G62 of the target, a nuclear transport factor 2 family protein from Streptomyces, had no side chain to cover its backbone. It sat in a helix running past A55, S58, T59 and L63, followed by a loop carrying S66, R67 and E68, with a strand from E117 to L121 nearby. A 76-residue minibinder lay against this site with its second and third helices. All the structures and binding effects described here were predicted by computer, and none was measured.

Target sequence: MTGTPWTDTHTDDPHRGRPAAPARPVGTDTPTGTRPDAAPPAVGGQRAEPSQNVATLSTFLGLLASRETMRQALSLVADDFVAVEPASLPYGGSYHGPAGLLDMLRAVNSVVRLDIEDIRLSDAGDLVMARVEVVLVARDTGETLRTRIVELYTVAEGSIRKLDIFYHDTAAVHQLLGT

Starting binder: SLKELLKEFKELIKKIKNPEMKKIFEKVFQILKEAVEKLEEEEDEDDDDDNEEKRRSLASSLKIVIKFIKYLLNSE

The predicted pose of the binder on its target:
Amino acid sequence: MTGTPWTDTHTDDPHRGRPAAPARPVGTDTPTGTRPDAAPPAVGGQRAEPSQNVATLSTFLGLLASRETMRQALSLVADDFVAVEPASLPYGGSYHGPAGLLDMLRAVNSVVRLDIEDIRLSDAGDLVMARVEVVLVARDTGETLRTRIVELYTVAEGSIRKLDIFYHDTAAVHQLLGT
Amino acid sequence: SLKELLKEFKELIKKIKNPEMKKIFEKVFQILKEAVEKLEEEEDEDDDDDNEEKRRSLASSLKIVIKFIKYLLNSE
């Protein structure tokens, strides 16, 4: 790849250059729906580190943007990491560990180029939520789809352990790709 | 320039009050600083298109972390 794999050269905001992602359900790790009277849920532990998890993910995304620091980016990914793309998409499925993350990125990039227009990171308790605004460019046709993706990263102890990816409209992606 | 981006990144890290967050960004600063130093050694040997791509990629990485750290500092 001759440039940064995700840099959008049409914007002054380099923040916009960041990844697509497979989906797996998240939020099943939230505390129970029961509100205990005596103690808040484990929110205290997660609240003690919410900016740290956003910081960890921020550095991961920055390091991932350059081939020169790709190895260091992958060092932040847990050996038991799992990323999930929507099963119906041609790159759907589960990808395991740091090698799996690379496989996912290659699988996605083989069919679409992602031109990231914006990424906003928010602390969401035990997760960091990335709200991604993106233009998908089909590699075989050049056709485009402007869409949104939500990525939920589980970050613990300075390590990225899970990535669940939710497309606003997977049917639109199928239409873009002719699948 | 890459040296200017590294300097800006370092100055922003100094403003972080949370010691654990500062430690996270200091580690990344060292990684990026070393990558820039390696690129500068390679440019002394020859001047080719691969070095220009490496320079642009490292600038993108630095701009990304700078943008996120500015966002984090504004939310504190």

Each mutant carried one swap in the binder and was compared with the working design, meaning the best one up to that point.

## Mutant 1: S61V

Binder S61, in the third helix, formed a hydrogen bond with the target backbone at G62. With the S61V swap, the binder was predicted to bind far worse. No reliable pose emerged, so there were no new contacts to inspect. Valine has no hydroxyl to make that bond, which probably mattered.

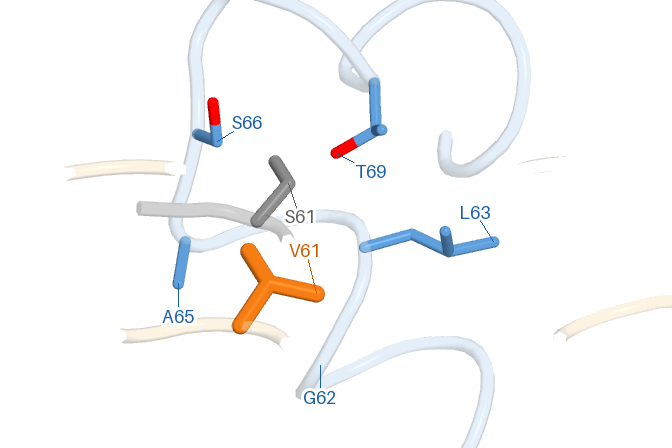
S61V near target G62, A65 and S66, with the old side chain in gray, the new one in orange and target residues in blue. These views use one predicted model apiece and draw its polar contacts as dashes; the text goes by what most predictions agree on, which may be fewer bonds.

## Mutant 2: F68L

Binder F68, further along that helix, rested on target S58, L61 and L121. In the presence of F68L, predicted binding appeared unaffected. Leucine kept S58 and L121 and traded L61 for I119. As the pose shifted, binder K67 and Y71 met the target strand while I24 and F25 lost contacts on the target helix, so gains and losses may have cancelled. F68 stayed.

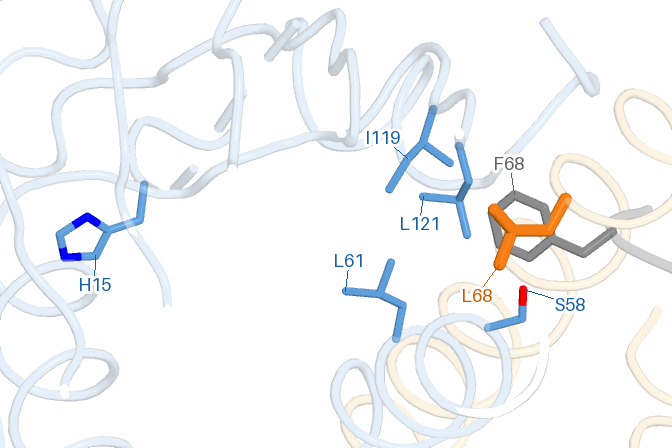
F68L with target S58, L61, I119 and L121.

## Mutant 3: E20H

In the binder's second helix, E20 lay against target Q52. Modelled binding after E20H was reduced. Histidine found no steady partner, and binder I24 and V28 lost touch with target Q52 and L63, respectively. The ring may have fitted this edge less well than the flexible glutamate.

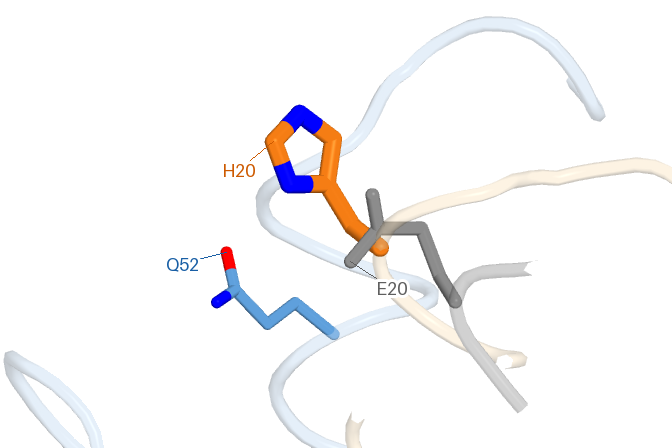
E20H with target Q52.

## Mutant 4: L32M

Binder L32, also in the second helix, leaned on target L63. The L32M mutant was expected to bind worse. Methionine still reached L63, in a shifted pose, so the contacts did not explain the loss.

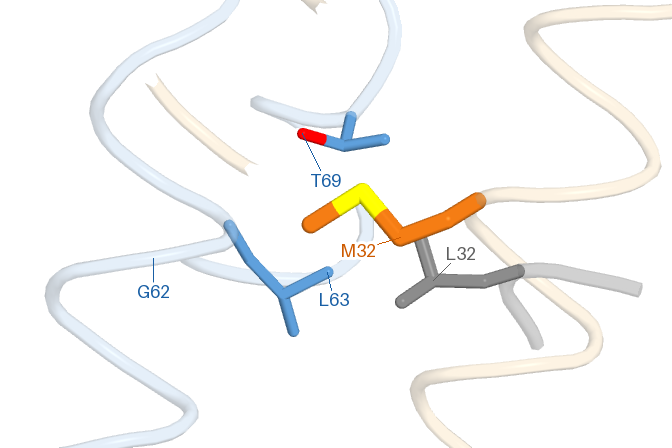
L32M with target G62, L63 and T69.

## Mutant 5: L58H

Binder L58, in the third helix, pressed against E68 in the target loop. With L58H present, computed binding was greatly diminished. The binder took a different pose, in which histidine had no lasting target contact. A polar ring was probably a poor substitute for a nonpolar group that could lie along the carbon stem of a glutamate.

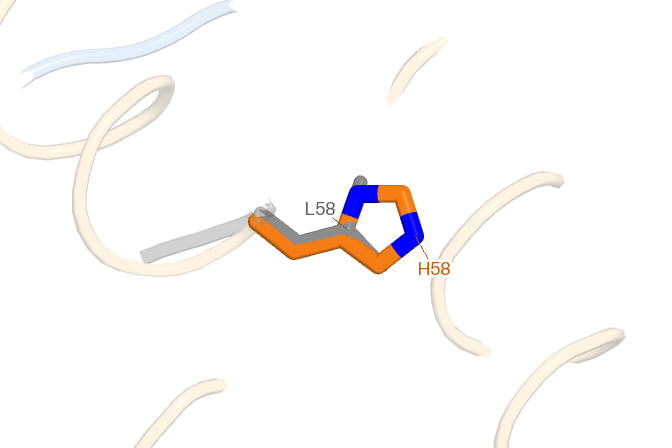
Close-up of the binder's L58H swap.

## Mutant 6: I31A

Binder I31, in the second helix, touched target L63 and Q72. After I31A, predicted binding fell sharply. Alanine only grazed target S66, E68 and T69, and the pose moved, pulling binder I24 and F25 off target A55 and I24 off Q52. The bulk of isoleucine seemed to help seat the whole helix.

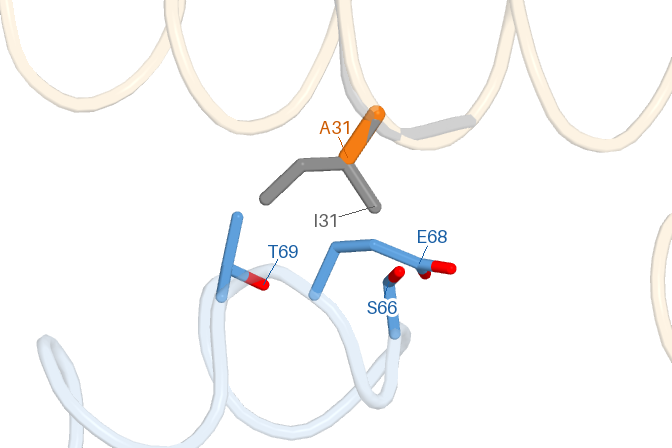
I31A with target S66, E68 and T69.

## Mutant 7: S57T

Binder S57, in the third helix, sat against target S66. The S57T mutant was predicted to bind about the same. Threonine kept that contact, although binder I24 and L72 lost target Q52 and V54, respectively. There was apparently room for an extra methyl group but no benefit from it, and serine stayed.

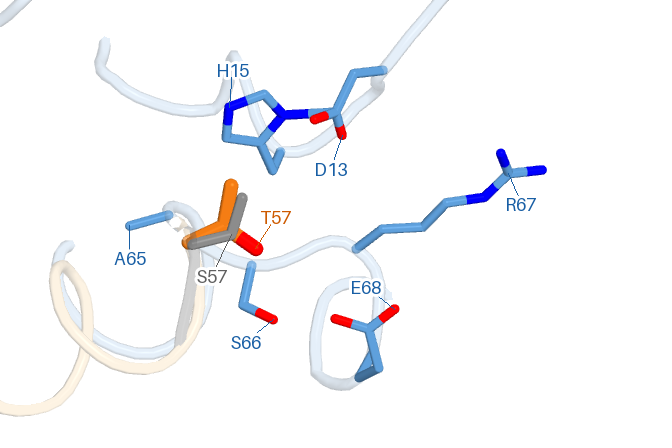
S57T with target A65, S66, R67 and E68.

## Mutant 8: Y71Q

Binder Y71, near the end of the third helix, only brushed L121 in the target strand. In the presence of Y71Q, modelled binding appeared enhanced. The pose shifted, and glutamine lightly touched target I119, R120 and L121. Such faint contacts did not settle the reason, but a flexible amide can pair with a strand's backbone in ways a bulky ring cannot. Y71Q entered the working design.

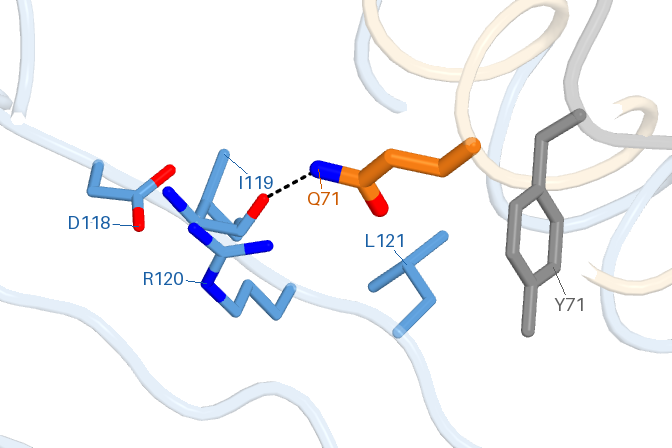
Y71Q with target D118, I119, R120 and L121.

## Mutant 9: M21H

Binder M21, in the second helix, lay on target S51 and A55. Predicted binding after M21H was essentially unchanged. Histidine kept A55 and exchanged S51 for Q52, which may have been an even trade in this version of the binder. The working design kept methionine.

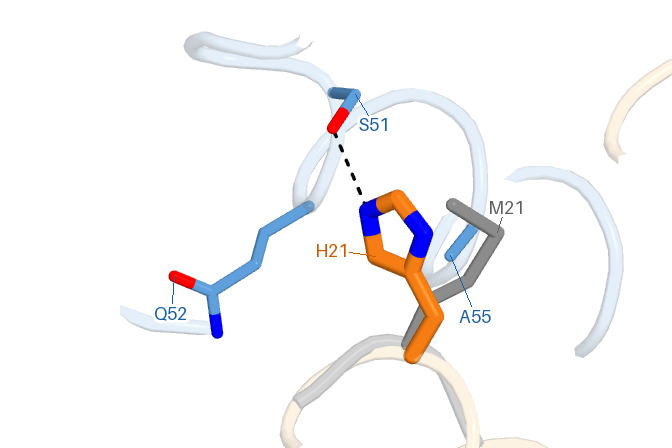
M21H with target S51, Q52 and A55.

## Mutant 10: L58V

Binder L58, still resting on target E68, next became valine. This mutant was expected to bind about as well as the working design. Valine held on to E68, and in the shifted pose binder S57 gained a hydrogen bond to the backbone of target R67. Unlike histidine, a smaller nonpolar side chain seemed able to do leucine's job. The swap was not carried forward.

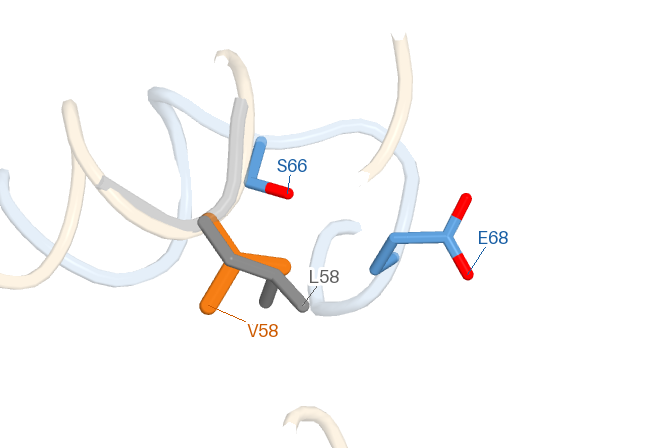
L58V with target S66 and E68.

## Mutant 11: M21Y

Tyrosine then replaced binder M21, the partner of target S51 and A55. With M21Y in place, computed binding was diminished. Yet tyrosine touched target S51, Q52 and A55 and formed hydrogen bonds with both the side chain and the backbone of S51. The pose shifted, perhaps to make room for the ring. New hydrogen bonds need not pay off, since polar groups must give up water to form them.

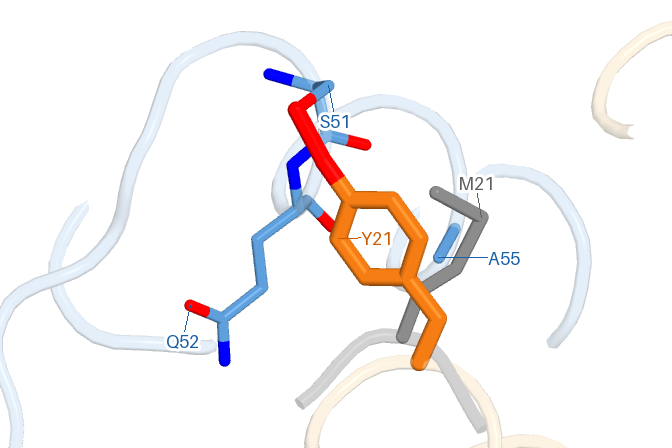
M21Y with target S51, Q52 and A55.

## Mutant 12: S61V

S61V was tried again, now alongside Q71, in a design where binder S61 was hydrogen-bonded to the target backbone at G62 and S66. Predicted binding after the swap was greatly reduced. Valine pressed on target G62, A65 and S66 without those bonds. The pose moved, binder V28 and L32 left target L63, and binder S57 left target S66. Both valine mutants suggested that this spot needed a small side chain able to bond to backbone.

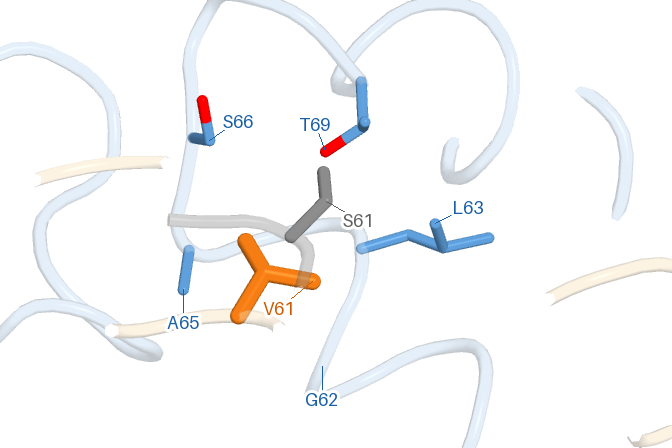
S61V with target G62, A65 and S66.

## Mutant 13: V28N

Binder V28, in the second helix, rested on target T59 and L63. The V28N mutant was predicted to bind better. Asparagine kept the same partners, while the pose shifted and binder F25 lost target T59. The contacts offered no clear explanation, though an amide could plausibly suit the hydroxyl of T59. V28N joined Y71Q in the working design.

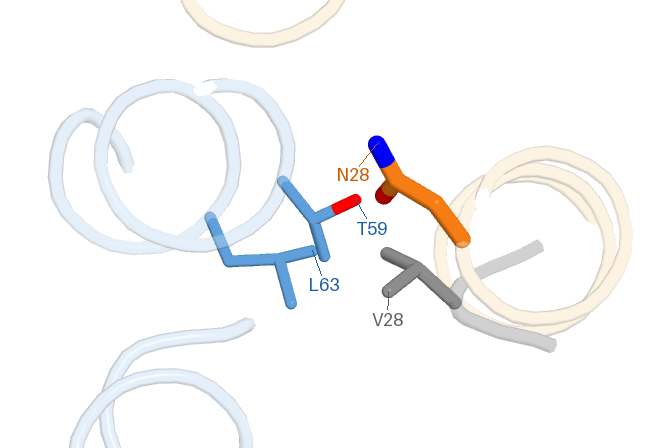
V28N with target T59 and L63.

## Mutant 14: L58E

Glutamate was next to replace binder L58 against target E68. In the presence of L58E, modelled binding appeared much weaker. The new side chain still touched E68 and added a hydrogen bond to target S66, but it set one negative charge beside another. Repulsion probably outweighed the bond. Of the replacements tried here, only nonpolar valine was tolerated.

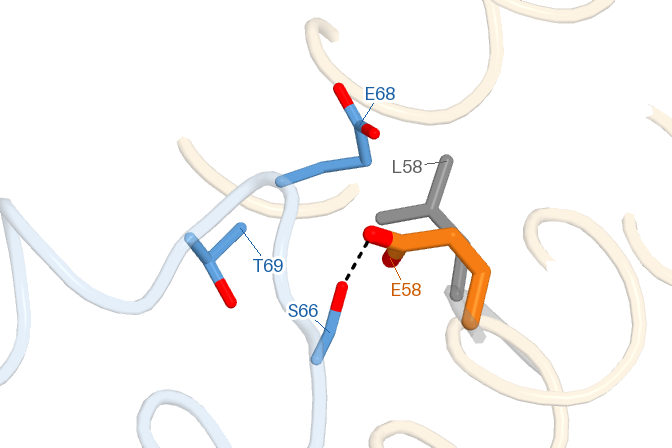
L58E with target S66, E68 and T69.

## Mutant 15: S57H

By now binder S57 both touched target S66 and formed a hydrogen bond with it. Computed binding after S57H was about the same. Histidine stayed against S66 in a shifted pose, without the bond. Together with the threonine result, this suggested a forgiving position whose hydrogen bond was dispensable. Serine remained.

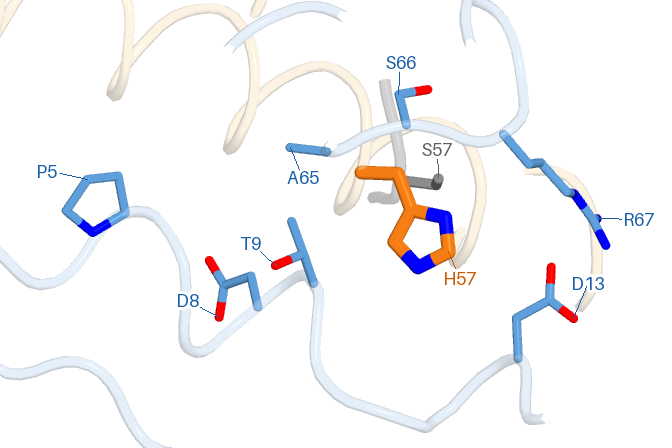
S57H with target A65, S66 and R67.

## Mutant 16: M21H

M21H returned in the design carrying N28 and Q71, where binder M21 still lay on target S51 and A55. This time the mutant was predicted to bind far worse. Histidine made hydrogen bonds to target S51 and the backbone of Q52 but no longer touched A55. The pose shifted, and binder E20 lost target Q52.

The same swap had been neutral before V28N, when histidine kept A55, so its effect seemed to depend on how the rest of the helix sat. Contact with A55 could not be the whole story, since tyrosine had kept it and still fared worse.

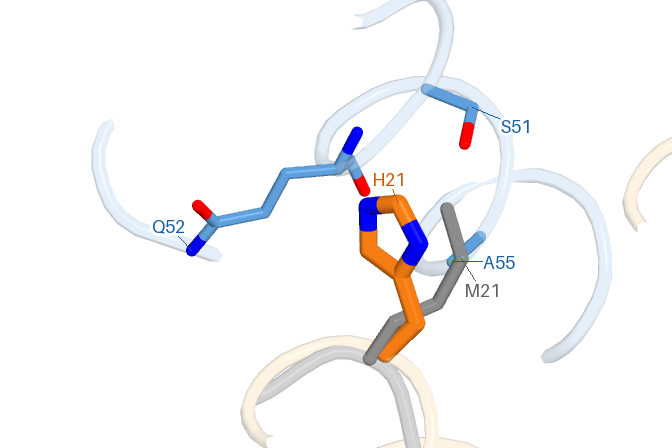
M21H with target S51, Q52 and A55.

## Mutant 17: F68Y

Binder F68 now nestled among target S58, L61, I119 and L121. With F68Y present, predicted binding was severely diminished. The pose shifted, and tyrosine kept S58 and L121 but lost L61 and I119. Leucine had been tolerated here, so the likely problem was the added hydroxyl, which would be costly to fit and bury in a largely nonpolar pocket.

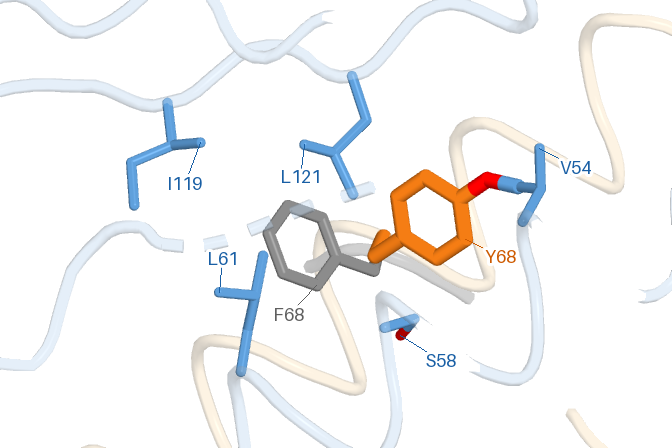
F68Y with target S58, L61, I119 and L121.

## Mutant 18: V65F

Binder V65, in the third helix, barely reached target S58. Modelled binding after V65F was improved. Phenylalanine lay across target T59, G62 and L63, probably filling the space that glycine left open on the helix surface. Binder L32 gained target T69, while binder E20 and I24 lost target Q52 and I24 also lost A55. V65F was kept.

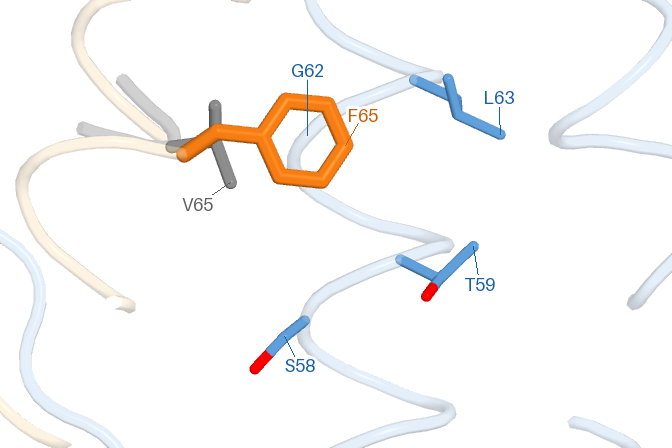
V65F with target S58, T59, G62 and L63.

## What the predictions favored

The best design overall was V28N/V65F/Y71Q. It was predicted to bind far better than the starting binder, with a confidently modelled interface.

Final binder: SLKELLKEFKELIKKIKNPEMKKIFEKNFQILKEAVEKLEEEEDEDDDDDNEEKRRSLASSLKIFIKFIKQLLNSE

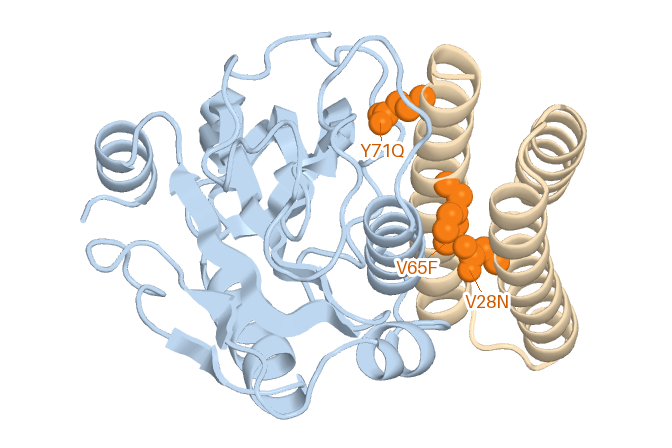
The whole final complex, with the target in pale blue, the binder in pale orange and the side chains changed by V28N/V65F/Y71Q as orange spheres.

The predictions favored a binder built around target G62, with a small serine at binder position 61 bonding to its backbone and a large aromatic residue at 65 covering it. Beside these, binder position 68 needed a nonpolar side chain, phenylalanine or leucine, for the pocket between the target helix and strand. Isoleucine at binder position 31 supplied bulk against target L63 and Q72, and leucine or valine at 58 suited target E68.

Amides did well next to polar groups. In the final model, binder N28 formed a hydrogen bond with target T59, and binder Q71 bonded to the target backbone at I119 and L121. Binder D50 and E53 made salt bridges with target R67, though no swap tested them. Binder position 57 tolerated both replacements, whereas E20, M21 and L32 were best left alone among the options tried.

The swaps to avoid in the binder were valine at 61, alanine at 31, histidine or glutamate at 58, tyrosine at 68 and polar rings at 21. Several of these made new hydrogen bonds and still lost predicted affinity, so a side chain's size and polarity had to suit its surroundings before an extra bond could help.